# Editing a minibinder against a YbaB/EbfC family protein

The target is a YbaB/EbfC family nucleoid-associated protein from Streptosporangiaceae.

Target sequence: MRPPAPGDDADYLADYFAEGQRIVRDLQAARAAIQQVEGQAQSKDGLVEAAADGTGGLTRLRIDPRALRLGNTALGREVTAVLRAAQEDAERQAQEIADRASSNAATLPPPLDETFVNERVEQAARNLL

Starting binder sequence: MIEIDFNKDNTNKEAILLLIKIIIGAASPDDKDEVDYILDKAKNDGLSPIDALLKILKIVLKK

Folding the sequences together gives this model.
Amino acid sequence: MRPPAPGDDADYLADYFAEGQRIVRDLQAARAAIQQVEGQAQSKDGLVEAAADGTGGLTRLRIDPRALRLGNTALGREVTAVLRAAQEDAERQAQEIADRASSNAATLPPPLDETFVNERVEQAARNLL
Amino acid sequence: MIEIDFNKDNTNKEAILLLIKIIIGAASPDDKDEVDYILDKAKNDGLSPIDALLKILKIVLKK
Repeated sequence: MRPPAPGDDADYLADYFAEGQRIVRDLQAARAAIQQVEGQAQSKDGLVEAAADGTGGLTRLRIDPRALRLGNTALGREVTAVLRAAQEDAERQAQEIADRASSNAATLPPPLDETFVNERVEQAARNLL
Repeated sequence: MIEIDFNKDNTNKEAILLLIKIIIGAASPDDKDEVDYILDKAKNDGLSPIDALLKILKIVLKK
């Protein structure tokens, strides 16, 4: 009898591969979601707006001409603060996605136990002899 | 309205140069040596205004 009831071993391996495929799909989805992250921030008055991507790279900066009345030093500080806030928002979103994906991956069944594998190998060897 | 798309190289050059001056004016003393190096490199190597801006921003936003 070549496999014991095919359900025991075949079901276990099928479940293991299906769970592995789910983990891969979830990780690919997380990577895609991080690529779509858009961190955003704006100044209190909304005159300066910025965006950053999931890697922390800056993507966009918008300054309403009314903000120029602040003077160069104050505007420079405001722009820098808004850009940093956009990067922090993007990082927050990306980290949340990564944390969720790591939590899902932790539910992967453990690898085959050495004891379990050894018992099956011994059974298979007995059948050969 | 001053709008900069950091992923495209067709942004208004004068707006980028104005932003560089504004960011430099607000930069901390700790960053000034690195910023000055980037400005000198931009003059000598012909670094584009957007590239210079991005390098300056990387310095000032690191902190």

Every structure and outcome here is a computational prediction, with no laboratory measurement behind it.

## Ala26Glu/Leu57Glu

Binder Ala26, in helix 1, rests against target Gly76 and Arg77, while binder Leu57, in helix 3, meets target Leu58 and Leu83. In this model, turning both into glutamate appears to leave the binder far worse at binding the target.

No reliable docking arrangement emerges. Burying charge beside leucines is probably costly, though either edit could be responsible. The starting design remains the incumbent, the best so far.

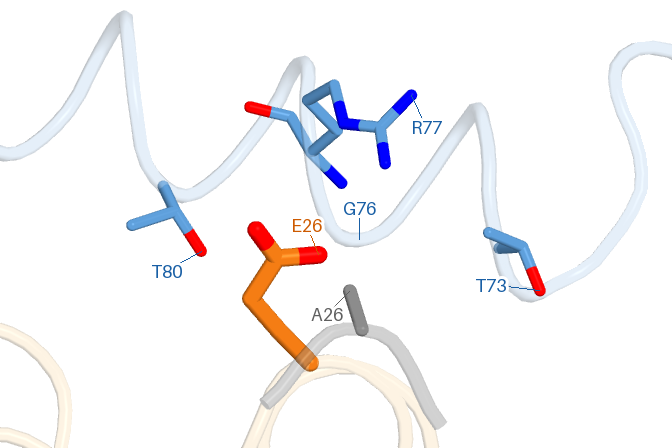
Ala26Glu, with the old side chain gray, the new one orange, and target Thr73, Gly76, Arg77 and Thr80 blue. Dashes in these pictures mark polar contacts in a single prediction; only those that persist from model to model count as bonds in the text.

## Leu61Phe/Lys63Glu

Binder Leu61, in helix 3, nestles among target Leu58, Thr80, Leu83 and Arg84, and the binder's terminal Lys63 grazes that arginine. The predicted interaction between the target and the Leu61Phe/Lys63Glu variant suffers greatly.

Phe61 retains only target Thr80 and Leu83, Glu63 brushes target Gln87, and binder Val60 loses its backbone hydrogen bond to target Arg84. A rigid ring may fit here less well than leucine.

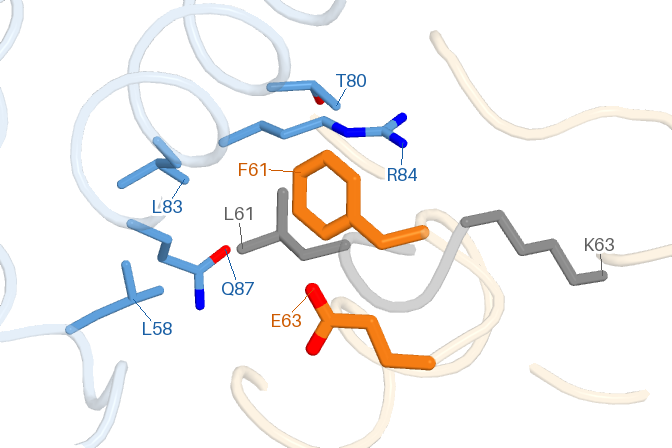
Leu61Phe/Lys63Glu beside target Leu58, Thr80, Leu83, Arg84 and Gln87.

## Ile22Trp/Leu61Arg

Binder Ile22, in helix 1, leans on target Leu75, and binder Leu61 sits by target Leu83 and Arg84. Ile22Trp/Leu61Arg is predicted to render the binder far less potent at binding the target.

The variant cannot be placed with confidence. Tryptophan may crowd the target helix, and the new arginine may repel target Arg84.

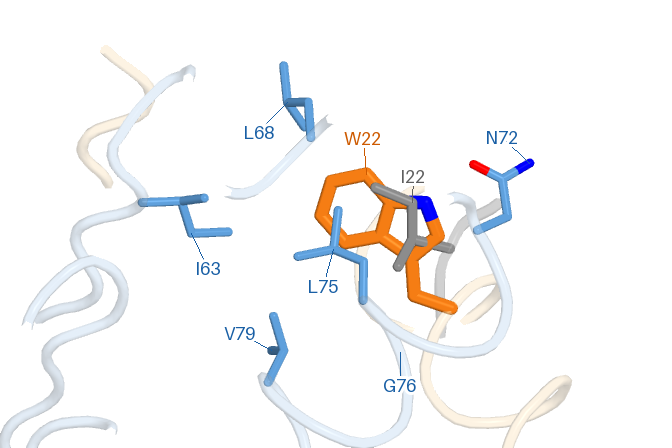
Ile22Trp among target Ile63, Leu68, Asn72, Leu75, Gly76 and Val79.

## Phe6Ala/Leu19His

Binder Phe6, in a loop, covers target Leu58 through Leu61 and forms a backbone hydrogen bond with target Thr59. Binder Leu19, in helix 1, also touches target Leu61. Phe6Ala/Leu19His yields a binder expected to grip the target much less firmly than the incumbent.

Its position is uncertain. Both edits plausibly strip hydrophobic cover from target Leu61, one by removing a ring and the other by adding polarity.

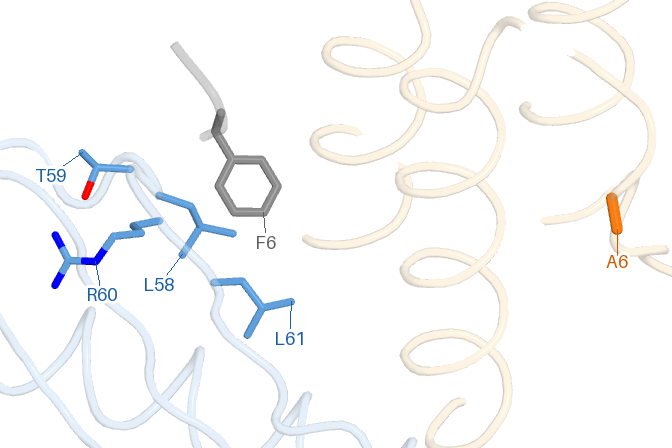
Phe6Ala, overlaid on the incumbent's pose, with target Leu58, Thr59, Arg60 and Leu61.

## Phe6Tyr/Leu61Ile

This variant adds a hydroxyl to binder Phe6, which lies along the target strand, and moves the branch point of binder Leu61, next to target Thr80 and Leu83. In this model, the pair appears to leave the binder far worse at binding.

No dependable complex results. Both edits are conservative, so at least one position seems very particular about its side chain.

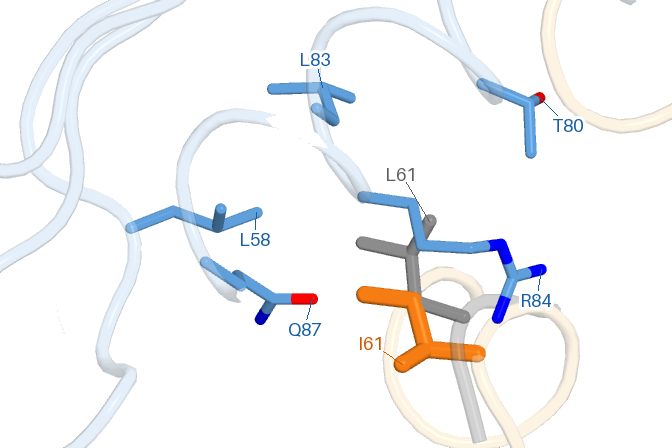
Leu61Ile, overlaid on the incumbent's pose, with target Leu58, Thr80, Leu83, Arg84 and Gln87.

## Met1Ser/Gly25His

Binder Met1 lies against target Arg62 and Asp64, while binder Gly25, in helix 1, only skims target Thr73. The computed interaction with the Met1Ser/Gly25His variant benefits, and it becomes the incumbent.

Ser1 keeps contact with target Arg62, and His25 settles against target Asn72 and Thr73. Binder Val60 gains target Thr80, although binder Ala26 and Leu57 ease away from target Arg77 and Leu83, respectively. Replacing glycine may steady the helix and add contact surface, but the serine could contribute too.

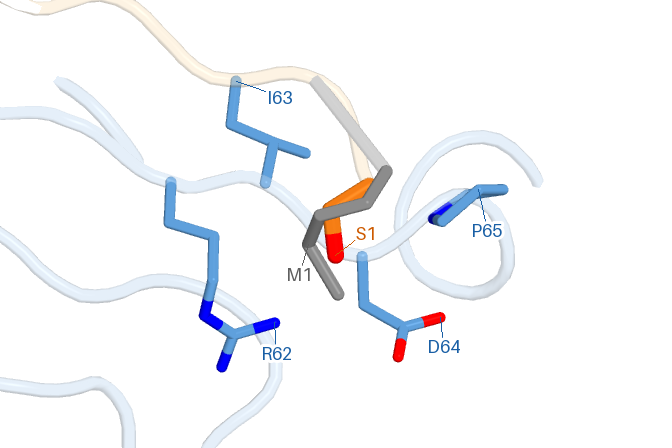
Met1Ser near target Arg62, Ile63, Asp64 and Pro65.

## Leu61His/Lys63Arg

In the new incumbent, binder Leu61 contacts target Thr80, Leu83 and Arg84, and binder Lys63 forms a salt bridge with target Glu91. Leu61His/Lys63Arg renders the binder far less potent in the prediction.

His61 hydrogen-bonds to target Arg84 but leaves Leu83, Arg63 finds no steady partner, and binder Val60 loses its hydrogen bond. Binder His25 gains one to target Asn72, and binder Leu57 regains target Leu83. The gains apparently cannot offset the lost leucine packing and salt bridge.

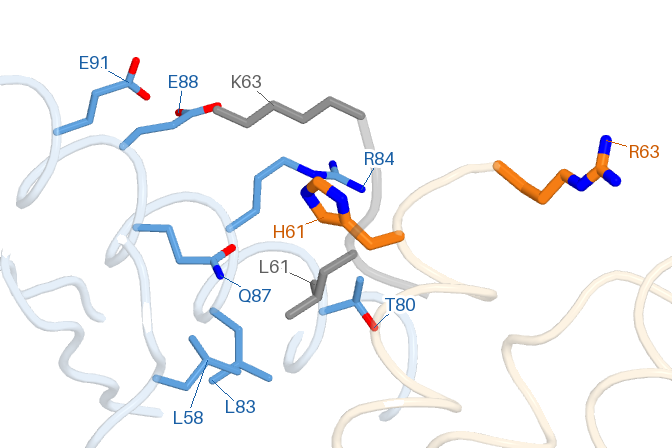
Leu61His/Lys63Arg with target residues including Thr80, Leu83, Arg84, Glu88 and Glu91.

## Glu3Gln/Leu61Phe

Glu3, on the binder's strand, lies against target Arg62, and binder Leu61 rests on target Thr80, Leu83 and Arg84. Glu3Gln/Leu61Phe yields a binder modelled to grip far less firmly than the incumbent.

The contacts do not explain this. Gln3 still meets target Arg62, while Phe61 keeps leucine's partners and adds target Gln87 and a backbone hydrogen bond to Arg84. Both variants carrying Phe61 fare badly, which casts suspicion on the ring without isolating it.

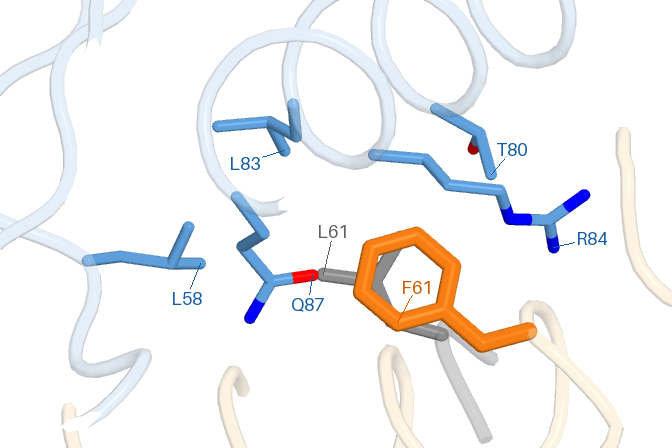
Leu61Phe amid target Leu58, Thr80, Leu83, Arg84 and Gln87.

## Ile4Leu/Phe6Arg

Binder Ile4 pairs its strand backbone with target Leu61, and binder Phe6 spreads over target Leu58 through Leu61. The predicted interaction with the Ile4Leu/Phe6Arg variant suffers severely.

No convincing bound arrangement appears. Leucine favors strands less than isoleucine does, and arginine brings charge near target Arg60, so either might upset the pairing.

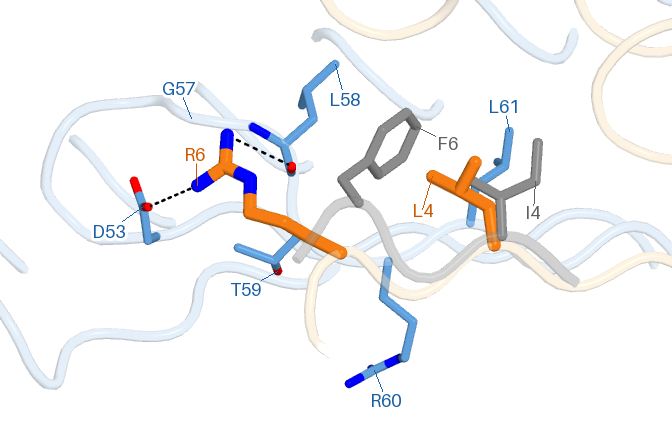
Ile4Leu/Phe6Arg with target Asp53 and Gly57 through Leu61.

## Ile4Trp/Ala26Tyr

Aromatic residues replace binder Ile4, the backbone partner of target Leu61, and binder Ala26, which now lightly touches target Gly76, Arg77 and Thr80. These edits are expected to render the binder much less potent at binding.

The docking is unresolved. Alanine facing glycine lets helices approach closely, so tyrosine may wedge them apart, while tryptophan could disturb the strand.

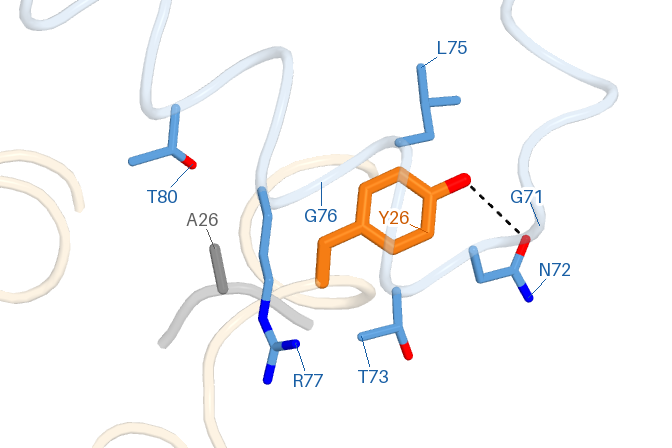
Ala26Tyr with target residues including Asn72, Thr73, Gly76, Arg77 and Thr80.

## Phe6Val/Lys63Arg

Binder Phe6 spans target Leu58 through Leu61, and binder Lys63 pairs with target Glu91. Phe6Val/Lys63Arg yields a binder predicted to hold the target far less firmly than the incumbent.

Val6 preserves the backbone hydrogen bond but packs against target Thr59 alone. Arg63 merely grazes target Arg84, without a salt bridge. Backbone pairing seems insufficient without the ring's broad cover, although Lys63Arg has also appeared in another poor variant.

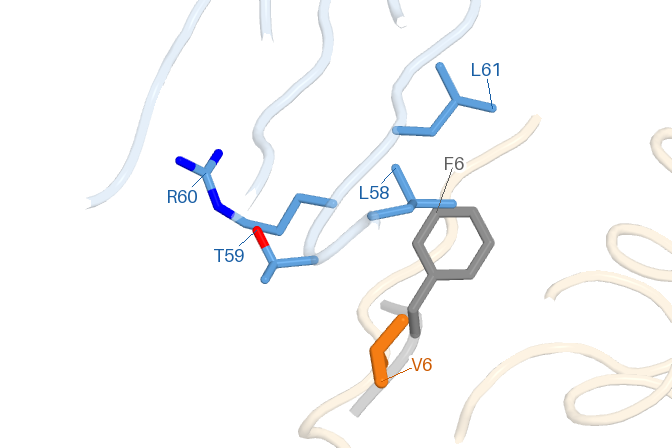
Phe6Val alongside target Leu58, Thr59, Arg60 and Leu61.

## Ile4Pro/Lys62Thr

Binder Ile4 hydrogen-bonds to the backbone of target Leu61, while Lys62, in the binder's tail, scarcely reaches target Arg84. In this model, Ile4Pro/Lys62Thr appears to leave the binder far worse at binding.

No trustworthy placement is found. Proline lacks an amide hydrogen and distorts strands, making it the likelier cause.

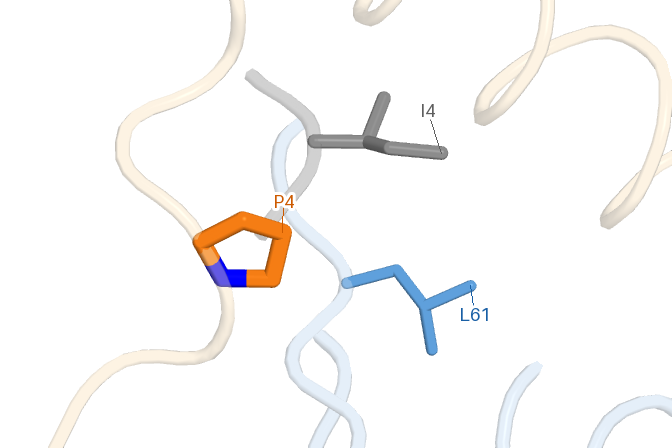
Ile4Pro, overlaid on the incumbent's pose, with target Leu61.

## Leu19Val/His25Ala

Both edits shrink side chains in binder helix 1, where Leu19 touches target Leu61 and His25 touches target Asn72 and Thr73. The modelled interaction with this variant benefits, and it becomes the incumbent, carrying Ser1 along.

Val19 still reaches target Leu61, and Ala25 keeps target Asn72. Binder Ile2, Ile4 and Ile22 gain packing against target Ile63, Leu61 and Asn72, respectively, while binder Val60 loses target Thr80. Smaller side chains may let their neighbors settle closer, and alanine favors helices, but neither edit is tested alone.

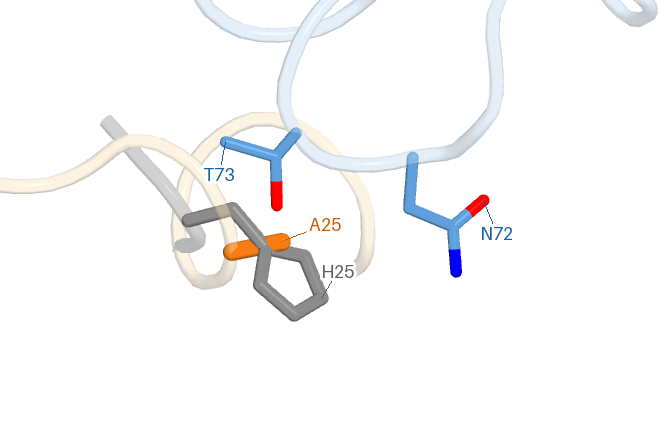
His25Ala next to target Asn72 and Thr73.

## Leu17Met/Ala26Gly

In binder helix 1, Leu17 has no lasting target contact, whereas Ala26 meets target Gly76 and Arg77. Leu17Met/Ala26Gly is predicted to render the binder neither more nor less potent, so the incumbent stays.

Met17 remains out of contact, Gly26 only skims the target helix, and binder Ile22 loses packing with target Asn72, Gly76 and Val79. Smallness may matter more at binder position 26 than the methyl group's contacts.

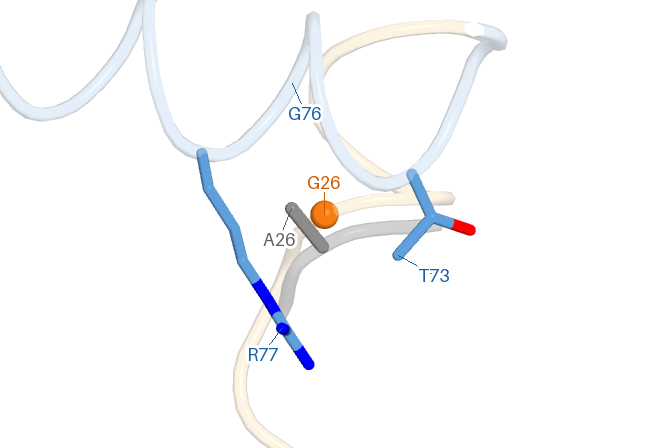
Ala26Gly facing target Thr73, Gly76 and Arg77.

## Glu3Val/Leu57Ile

Binder Glu3 contacts target Arg62, and binder Leu57 contacts target Leu58 and Leu83. Glu3Val/Leu57Ile yields a binder computed to grip about as firmly as the incumbent, and it is not adopted.

Ile57 keeps both leucine partners, while Val3 brushes target Arg60 through Arg62. A similar hydrophobic residue seems acceptable at binder position 57, and the charge at position 3 looks dispensable.

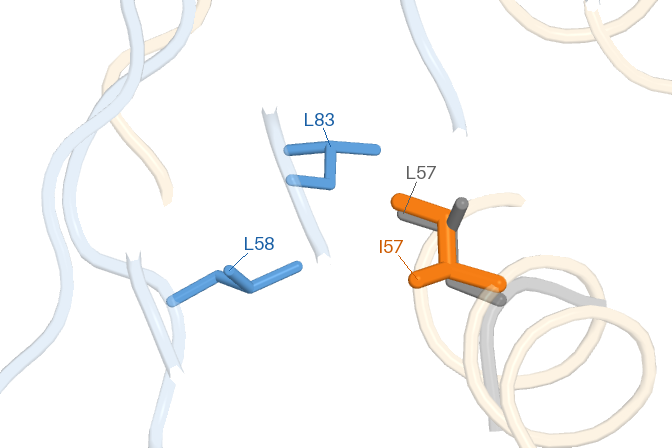
Leu57Ile beside target Leu58 and Leu83.

## Ile23Val/Ala26Gly

Binder Ile23, in helix 1, presses on target Val79, and binder Ala26 on target Gly76 and Arg77. In this model, trimming both appears to leave the binder no better or worse at binding, and the incumbent stands.

Val23 and Gly26 make only glancing contacts, and binder Ile22 again loses some packing. This helix face apparently tolerates modest shrinkage.

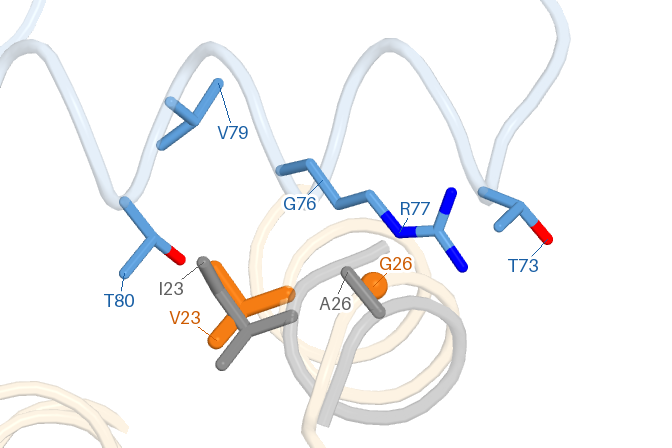
Ile23Val/Ala26Gly with target Thr73, Gly76, Arg77, Val79 and Thr80.

## Gly46Asp/Ile50Leu

Neither binder Gly46, in a loop, nor binder Ile50, in helix 3, touches the target consistently. The predicted interaction with the Gly46Asp/Ile50Leu variant is essentially unaffected, and the edits are not kept.

The new residues also lack steady contacts, which probably explains the indifference, although binder Ile2 and Val19 lose some packing.

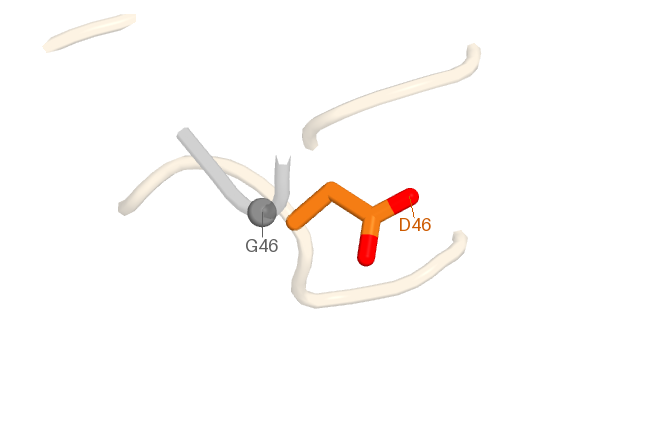
Gly46Asp, with no target residue close enough to draw.

## The overall best design

The best design carries Met1Ser/Leu19Val/Gly25Ala relative to the start, and its predicted binding is far better.

Final sequence: SIEIDFNKDNTNKEAILLVIKIIIAAASPDDKDEVDYILDKAKNDGLSPIDALLKILKIVLKK

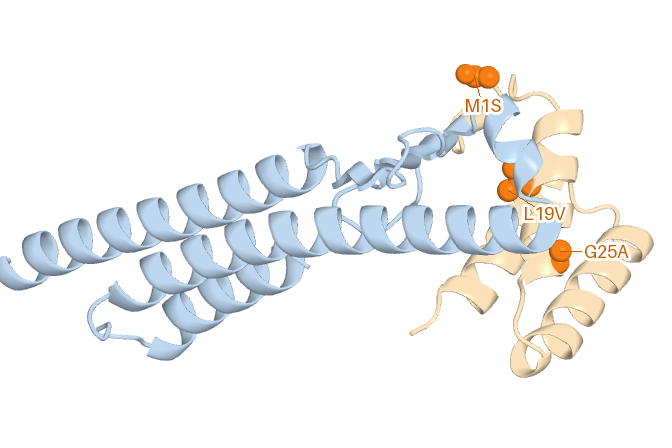
The final complex, with the target pale blue, the binder pale orange, and side chains that differ from the start as orange spheres.

## What this target wants from a binder

The predictions favor backbone pairing of binder Ile2, Ile4 and Phe6 with target Ile63, Leu61 and Thr59, respectively. Strand-friendly isoleucines and a broad, nonpolar ring seem to suit this edge. Ahead of them, binder Ser1 hydrogen-bonds to target Arg62.

On binder helix 1, they favor compact nonpolar residues: Val19 against target Leu61, Ile22 and Ile23 by target Leu75 and Val79, and Ala25 by target Asn72. Opposite target Gly76, binder position 26 accepts alanine or glycine.

On binder helix 3, they favor leucine or isoleucine at 57 and leucine at 61, both against target Leu83. Nearby, the backbone of binder Val60 bonds to target Arg84, and binder Lys63 pairs with target Glu88 in the final design.

The predictions argue against replacing binder Ile4, Phe6 or Leu61, adding bulk at 22 or 26, or putting charge at 57. Variants replacing binder Lys63 also fare badly. Because all edits come in pairs, these preferences are inferences, best supported where different variants point the same way.